# Editing a nanobody against a Streptomyces recombinase family protein

The target is a recombinase family protein from Streptomyces, possibly a single domain of it.

Target sequence: MRIPAQMRRHLPPSTAAYLRCYPYDAAGMPHHHWALDAYARHLNLPLPVVYFDNGRRVHRPEFKRLVRSVAGGQHDIVLIPGPWVFDLHAEQAEQRLRVLTVLGCQVVELPRPPW

Starting nanobody, numbered sequentially along the chain: QVQLQESGGGLVQAGGSLRLSCAASGTTFIILRMGWYRQAPGKEREFVATINSGGIAQYADSVKGRFTISRDNAKNTVYLQMNSLKPEDTAVYYCAVIVFRPVGSTYWGQGTQVTVSS

Co-folded model of the target and the binder:
């Protein structure tokens, strides 16, 4: 039996993650995915729903899908490995971060490892 | 810890309105989401409405168009405006909040009784 949609409106928080693979960073992606999962577990959050964009794509279809989901109230927290997932240029990265936070989603960056 | 205080319940005739309030107090916390659940006698607790810190609301199908959730972030207070009440809305209404600190913690109020007479 499936739980009705109303019963799935739940606690604890619904968690997302946003990842972006730039052409020269493909080898690092399993590390970022592992780190996001580990940090979610450290914080006692559900494993995140991952939104992943290929770094060559200017239009960022998965970021747009994430925004639509947040606007629909689906996620309370978005985990990221760093703000560079939004853009390599700081001003544009900040703009995308603000889109999510204005919609009421907390954006959480992974702790920076000393290594 | 977060403490929740609900108010605004009571007895009302069918077709009437009530406004529930729930104030969150306690030590330092960031409230990610506030919501209302209800439990009728002999039934399981069910979702009614939720609202995030940006004001994005979601509703159970059974209350859409009749109930409105809102929040005042400065007062850490959530409201549920209940219009066009029906006898099947009779239940204990519980406030719930999700906080970021401690991460992902959920707190529940004691509940407030709403009774809708035919």
């Amino acid at each position: 039996m499936r739980i009705p949609a109303q019963m799935r409106r739940h606690l604890p928080p619904s968690t997302a993650a946003y990842l972006r693979c730039y052409p020269y960073d493909a080898a690092g992606m399993p590390h970022h995915h592992w780190a996001l999962d580990a940090y979610a577990r450290h914080l006692n959050l559900p494993l995140p729903v991952v939104y992943f964009d290929n770094g060559r794509r200017v239009h960022r279809p998965e970021f747009k899908r994430l925004v639509r989901s947040v606007a629909g109230g689906q996620h309370d927290i978005v985990l990221i490995p760093g703000p560079w997932v939004f853009d390599l240029h700081a001003e544009q990265a900040e703009q995308r971060l603000r889109v999510l936070t204005v919609l009421g989603c907390q954006v959480v960056e992974l702790p920076r490892p000393p290594w | 810890q977060v403490q929740l205080q609900e108010s605004g319940g009571g007895l009302v005739q069918a077709g009437g309105s009530l406004r529930l309030s729930c104030a969150a107090s306690g030590t330092t916390f960031i409230i990610l989401r506030m919501g209302w659940y209800r439990q009728a006698p002999g039934k399981e607790r069910e979702f009614v409405a939720t609202i995030n810190s940006g004001g994005i609301a979601q509703y159970a199908d059974s209350v859409k168009g009749r109930f409105t959730i809102s929040r005042d972030n400065a007062k850490n207070t959530v409201y549920l405006q209940m219009n066009s009440l029906k006898p099947e809305d009779t239940a204990v209404y519980y406030c719930a909040v999700i906080v970021f600190r401690p991460v992902g913690s959920t707190y529940w109020g004691q509940g407030t009784q709403v009774t809708v007479s035919s």

All structures and binding changes here are computed predictions, not measurements.

## G104A

The binder's G104, in CDR3, only grazes target P13. What does adding a methyl group do?

Predicted affinity rises, and this mutant becomes the incumbent. A104 forms backbone hydrogen bonds with target L43 and N44, although binder V103 loses contact with target L45. Alanine, being less flexible than glycine, may steady the loop for these bonds.

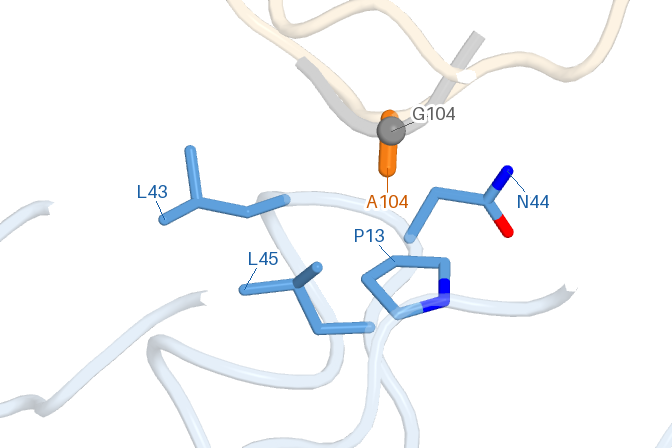
G104A beside target P13, L43, N44 and L45, with the old side chain gray, the new one orange and target residues blue. These views use one predicted model apiece and draw its polar contacts as dashes; the description keeps to bonds found in a majority of the models.

## R33L/Q58H

In CDR1, R33 forms a salt bridge with target D76 and hydrogen-bonds to the target's G73 backbone. In CDR2, Q58 bonds to the neighboring G72 backbone. Can leucine and histidine stand in?

The pair is predicted to be severely damaging, and no reliable pose emerges. Leucine cannot make arginine's polar contacts, a plausible cause, but histidine's share is unknown.

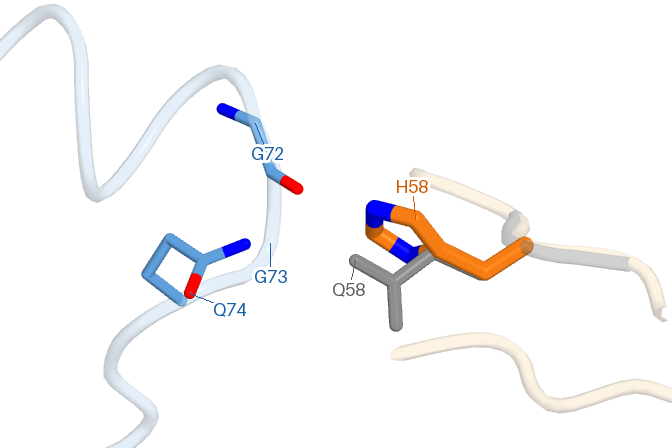
Q58H, overlaid on the earlier pose, near target G72, G73 and Q74.

## G54Y

G54 in CDR2 lightly brushes target V102, L103 and G104, where a helix ends. How does tyrosine fare here?

Predicted affinity falls, and the binder's placement becomes uncertain. The ring is probably too bulky for so close an approach.

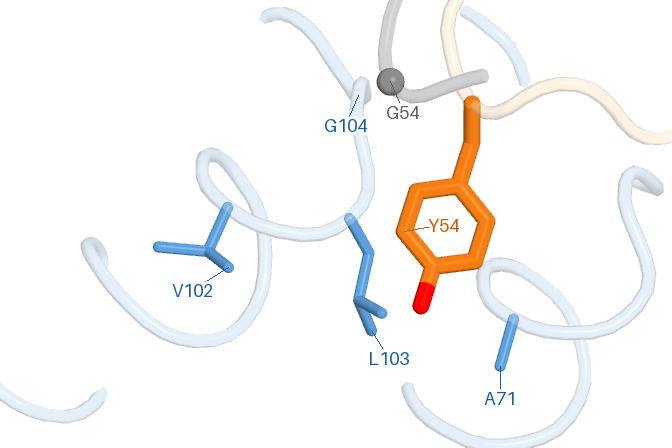
G54Y near target A71, V102, L103 and G104.

## R33I

This edit changes only R33, the partner of target G73 and D76. Will a branched hydrophobic residue serve?

Predicted affinity falls steeply, with no dependable pose. Replacing arginine is enough to do the harm, presumably because isoleucine offers neither a charge for the aspartate nor a side-chain donor for the backbone.

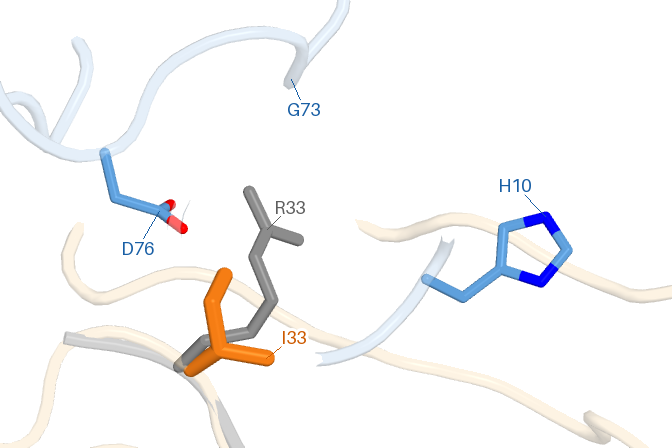
R33I, overlaid on the earlier pose, with target H10, G73 and D76.

## L32H

L32 in CDR1 rests against target D76 and I77, at the start of a strand. What happens with histidine?

The edit is predicted to be damaging and leaves the pose unresolved. A flat, polar ring may fit against the target's isoleucine less well than leucine does.

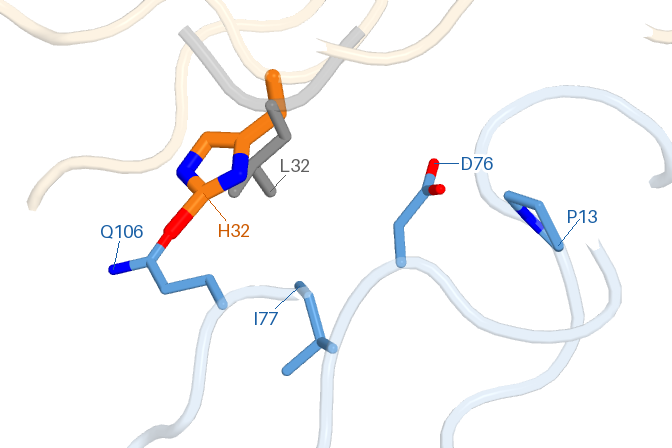
L32H beside target P13, D76, I77 and Q106.

## V103D/A104Q

In CDR3, V103 leans on target L43, while A104 makes its backbone bonds to target L43 and N44. How do two polar replacements compare?

Predicted affinity falls, and the complex cannot be modelled with confidence. Aspartate may sit poorly against leucine, or glutamine may crowd the backbone pairing; this mutant cannot separate the two.

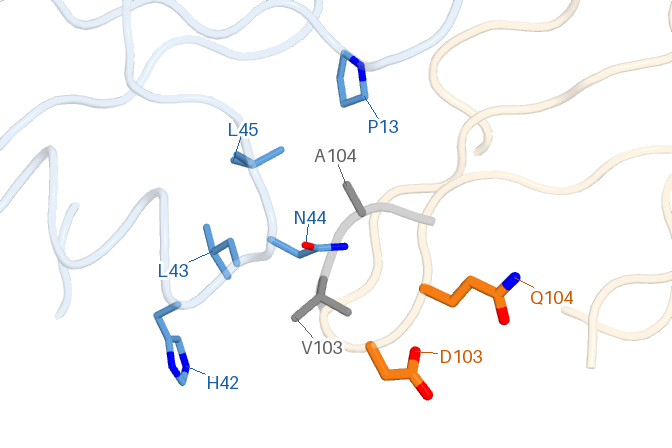
V103D/A104Q, overlaid on the earlier pose, near target H42, L43, N44 and L45.

## F100Y

F100 in CDR3 nestles among target L43, I77 and V108. What difference does one hydroxyl make?

It is predicted to be damaging, and no trustworthy pose results. In this hydrophobic patch, the hydroxyl would likely shed water without finding a hydrogen-bond partner.

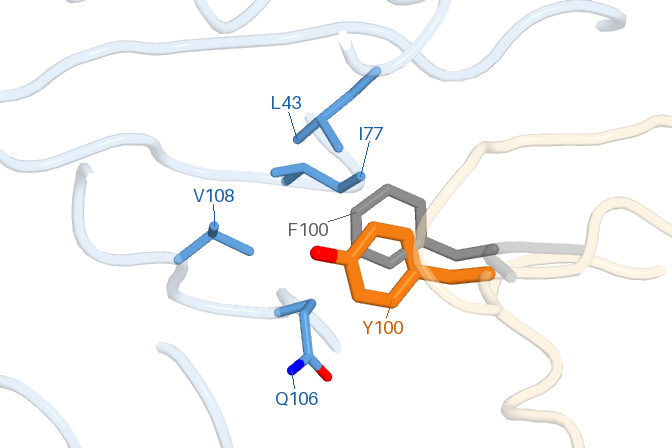
F100Y among target L43, I77, Q106 and V108.

## I98Y

I98 in CDR3 lies against the target loop of L11, P12 and P13. How does an aromatic ring compare with isoleucine?

Predicted affinity rises sharply, making this the new incumbent. Y98 touches the same loop residues, and its broad face probably suits the proline rings. Elsewhere, binder R33 gains packing against target L11 and D76, and binder F100 reaches target Q106, while framework W108 leaves target L11.

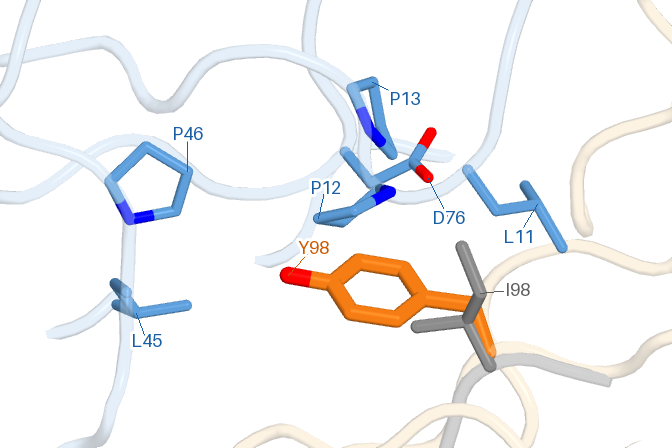
I98Y with target L11, P12, P13 and D76.

## I30V

I30 in CDR1 makes only glancing contact with target Q106. Does shortening it matter?

The edit is predicted to be tolerated, with essentially no change, so the incumbent keeps I30. Valine skims the same residue, suggesting that this position contributes little.

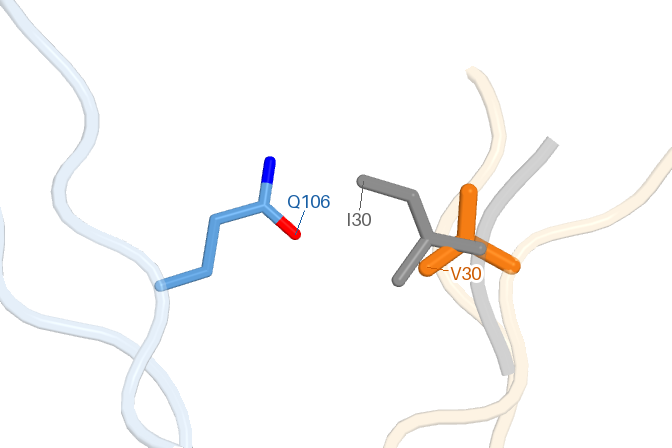
I30V beside target Q106.

## L32F

L32 still sits against target D76 and I77. What about a larger, fully nonpolar side chain?

Phenylalanine is predicted to be very damaging, with no credible pose. Since histidine also loses ground here, ring shape or bulk seems a likelier problem than polarity alone.

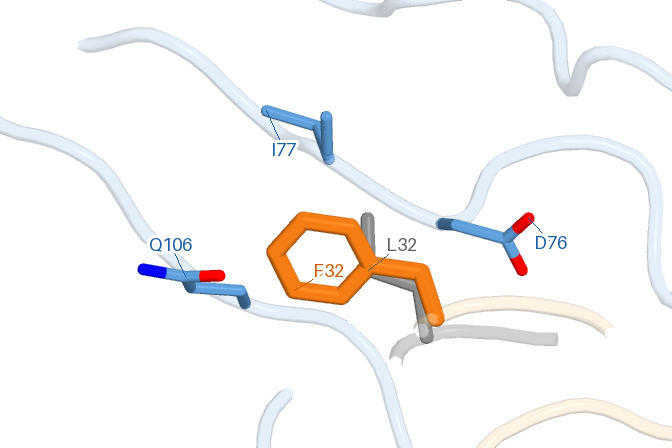
L32F near target D76, I77 and Q106.

## I56R

I56 in CDR2 contacts A71 and L103, on two target helices. What does a long, charged residue bring?

Predicted affinity falls. R56 keeps both contacts and even adds a hydrogen bond to the target's A71 backbone, so the contacts do not explain the loss. Confining a flexible, charged group beside nonpolar residues may cost more than the bond returns.

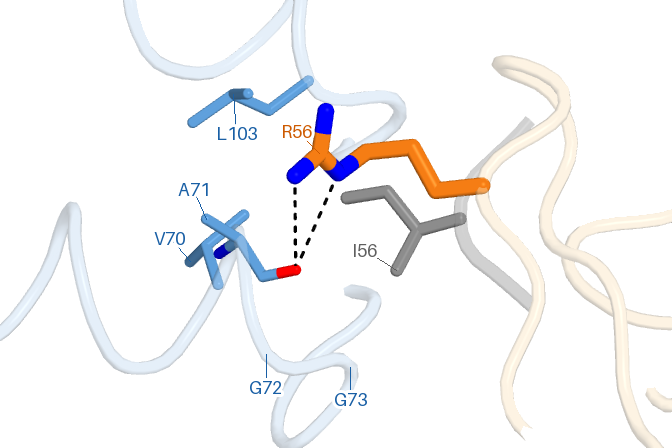
I56R near target A71, G72, G73 and L103.

## Y98K

Y98 covers target L11, P12 and P13, with the acidic D76 nearby. How does lysine do in its place?

The swap is predicted to be damaging. K98 forms a salt bridge with target D76 but retains only P12 from the loop. Binder R33 also loses target L11, and binder F100 loses target Q106. The ion pair apparently cannot compensate for the ring's packing.

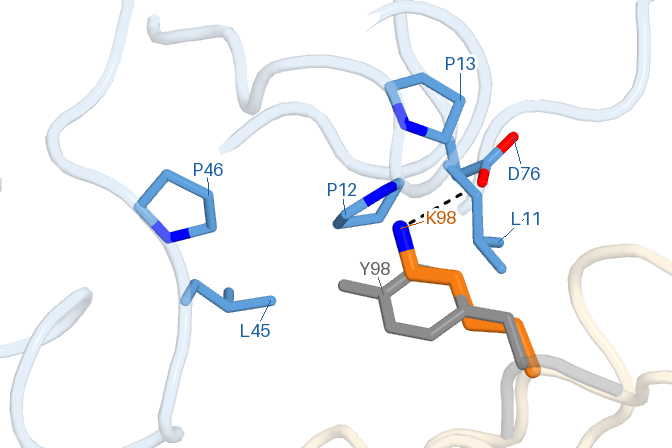
Y98K with target L11, P12, P13 and D76.

## I30L/G54S

I30 just reaches target Q106, and G54 skirts target V102, L103 and G104. What follows from leucine at the first position and serine at the second?

The combination is predicted to be advantageous, and both edits pass into the incumbent. L30 has no lasting target contact, whereas S54 hydrogen-bonds to the backbone of target V102 and G104 and rests on L103. Serine may fit where tyrosine is too large, and it is the likelier contributor, though neither edit is tested alone.

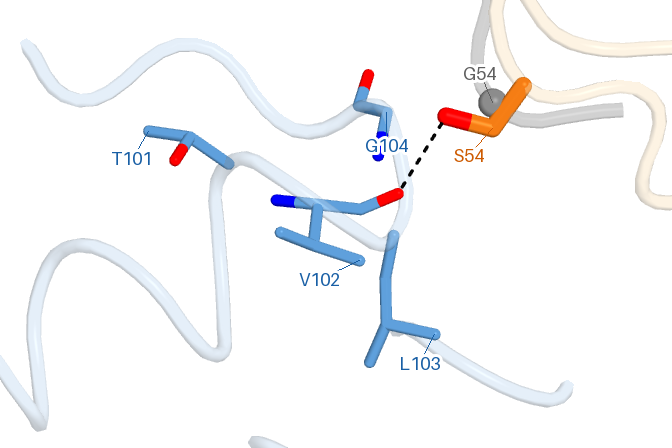
G54S beside target T101, V102, L103 and G104.

## R33K/S53K

R33 now contacts target P13 as well as bonding to G73 and D76, while S53 in CDR2 lightly touches target G104. Can lysine fill both places?

Predicted affinity falls a long way. K33 preserves the salt bridge but loses the G73 bond and P13 contact, and binder L32 comes away from target D76. K53 presses against target G104. Charge alone may not replace arginine's forked, multi-donor tip, but K53 could also be responsible.

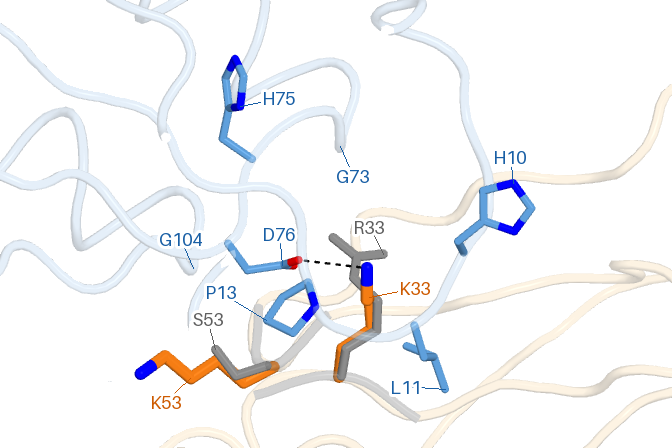
R33K/S53K near target P13, G73, D76 and G104.

## V103G

V103 now lies against target L43 and N44. What happens without its side chain?

The edit is predicted to be damaging. G103 only brushes target L43 and L45. Farther off, binder R33 loses its contacts with target P13 and G73, and binder S54 stops packing against target L103. Valine may therefore help seat the whole binder.

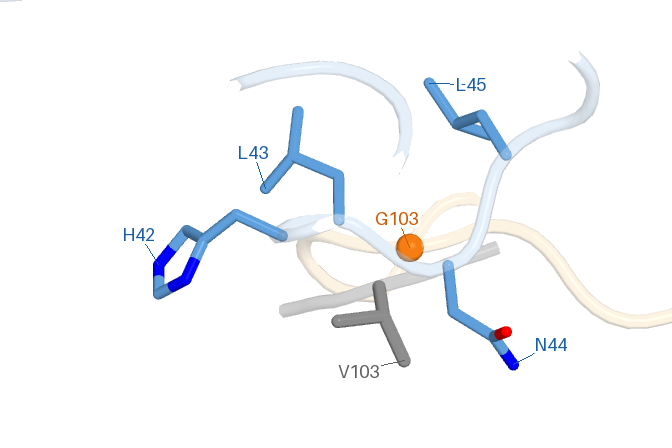
V103G near target H42, L43, N44 and L45.

## Y98A

In the incumbent, Y98 touches target P12, P13 and D76. Is a methyl group enough?

Predicted affinity falls. A98 reaches only target P12, which supports the idea that this site rewards a broad ring.

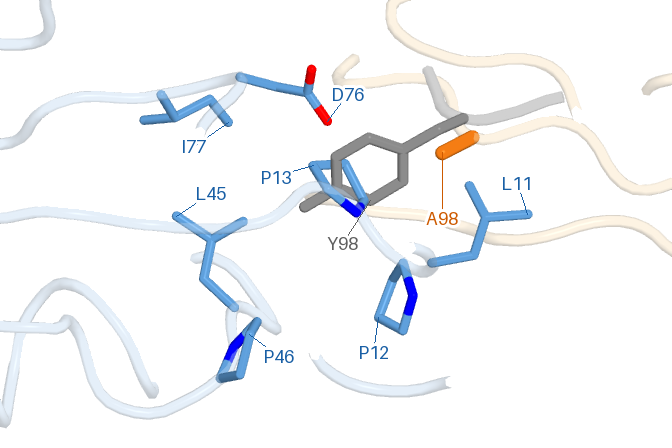
Y98A with target P12, P13 and D76.

## S53G

S53 has just a faint contact with target G104. Does trimming it to glycine register?

The edit is predicted to be damaging, and G53 keeps no consistent target contact. So small a lost contact hardly explains the result; glycine may loosen CDR2.

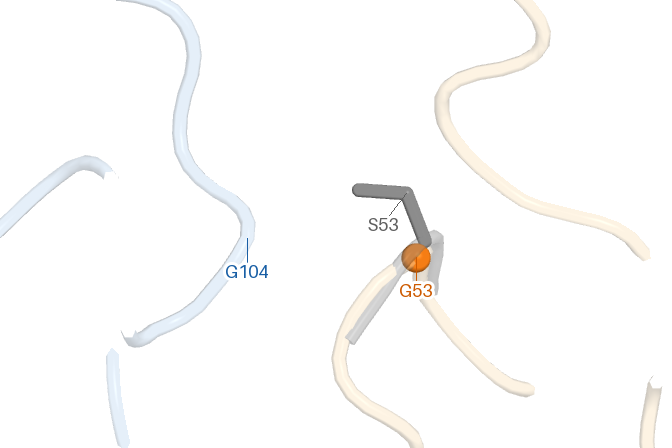
S53G beside target G104.

## What this target wants

The best design carries I30L/G54S/I98Y/A104 in place of the starting residues, that is, the edits I30L, G54S, I98Y and G104A. Its predicted affinity is far above that of the start, and its interface is modelled with moderate confidence.

Final sequence: QVQLQESGGGLVQAGGSLRLSCAASGTTFLILRMGWYRQAPGKEREFVATINSSGIAQYADSVKGRFTISRDNAKNTVYLQMNSLKPEDTAVYYCAVYVFRPVASTYWGQGTQVTVSS

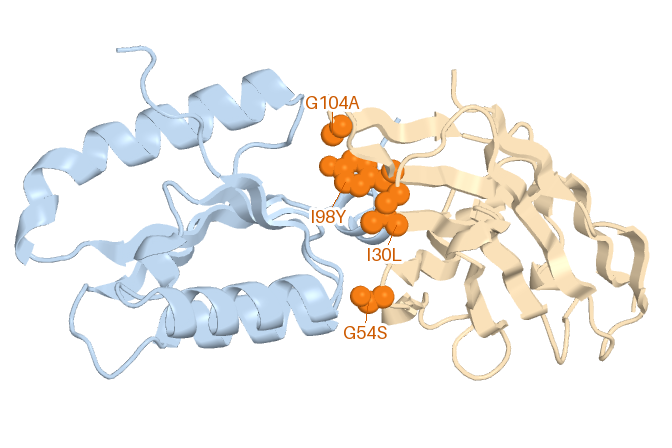
The final complex, with the target pale blue, the binder pale orange and side chains that differ from the start as orange spheres.

In CDR3, the predictions favor nonpolar and aromatic packing: tyrosine at 98 against target P12 and P13, phenylalanine at 100 on the patch around target L43, I77 and V108, and valine at 103 against target L43. Alanine at 104 suits the backbone bonds to target L43 and N44.

In CDR1, they favor arginine at 33, which engages both target D76 and the G73 backbone, and leucine at 32 against target I77. Position 30 appears permissive.

In CDR2, the favored design has serines at 53 and 54 near target G104, and isoleucine at 56 against target A71 and L103. Binder N52 and Q58 bond to the target backbone, and framework residues cover target M7, H10 and L11, but none of these is tested alone.

The predictions argue against replacing R33, placing rings at 32 or 54, adding a hydroxyl at 100, or trimming 53, 98 or 103. They also discourage positive charges at 56 and 98, where even a new hydrogen bond or salt bridge comes with weaker predicted binding.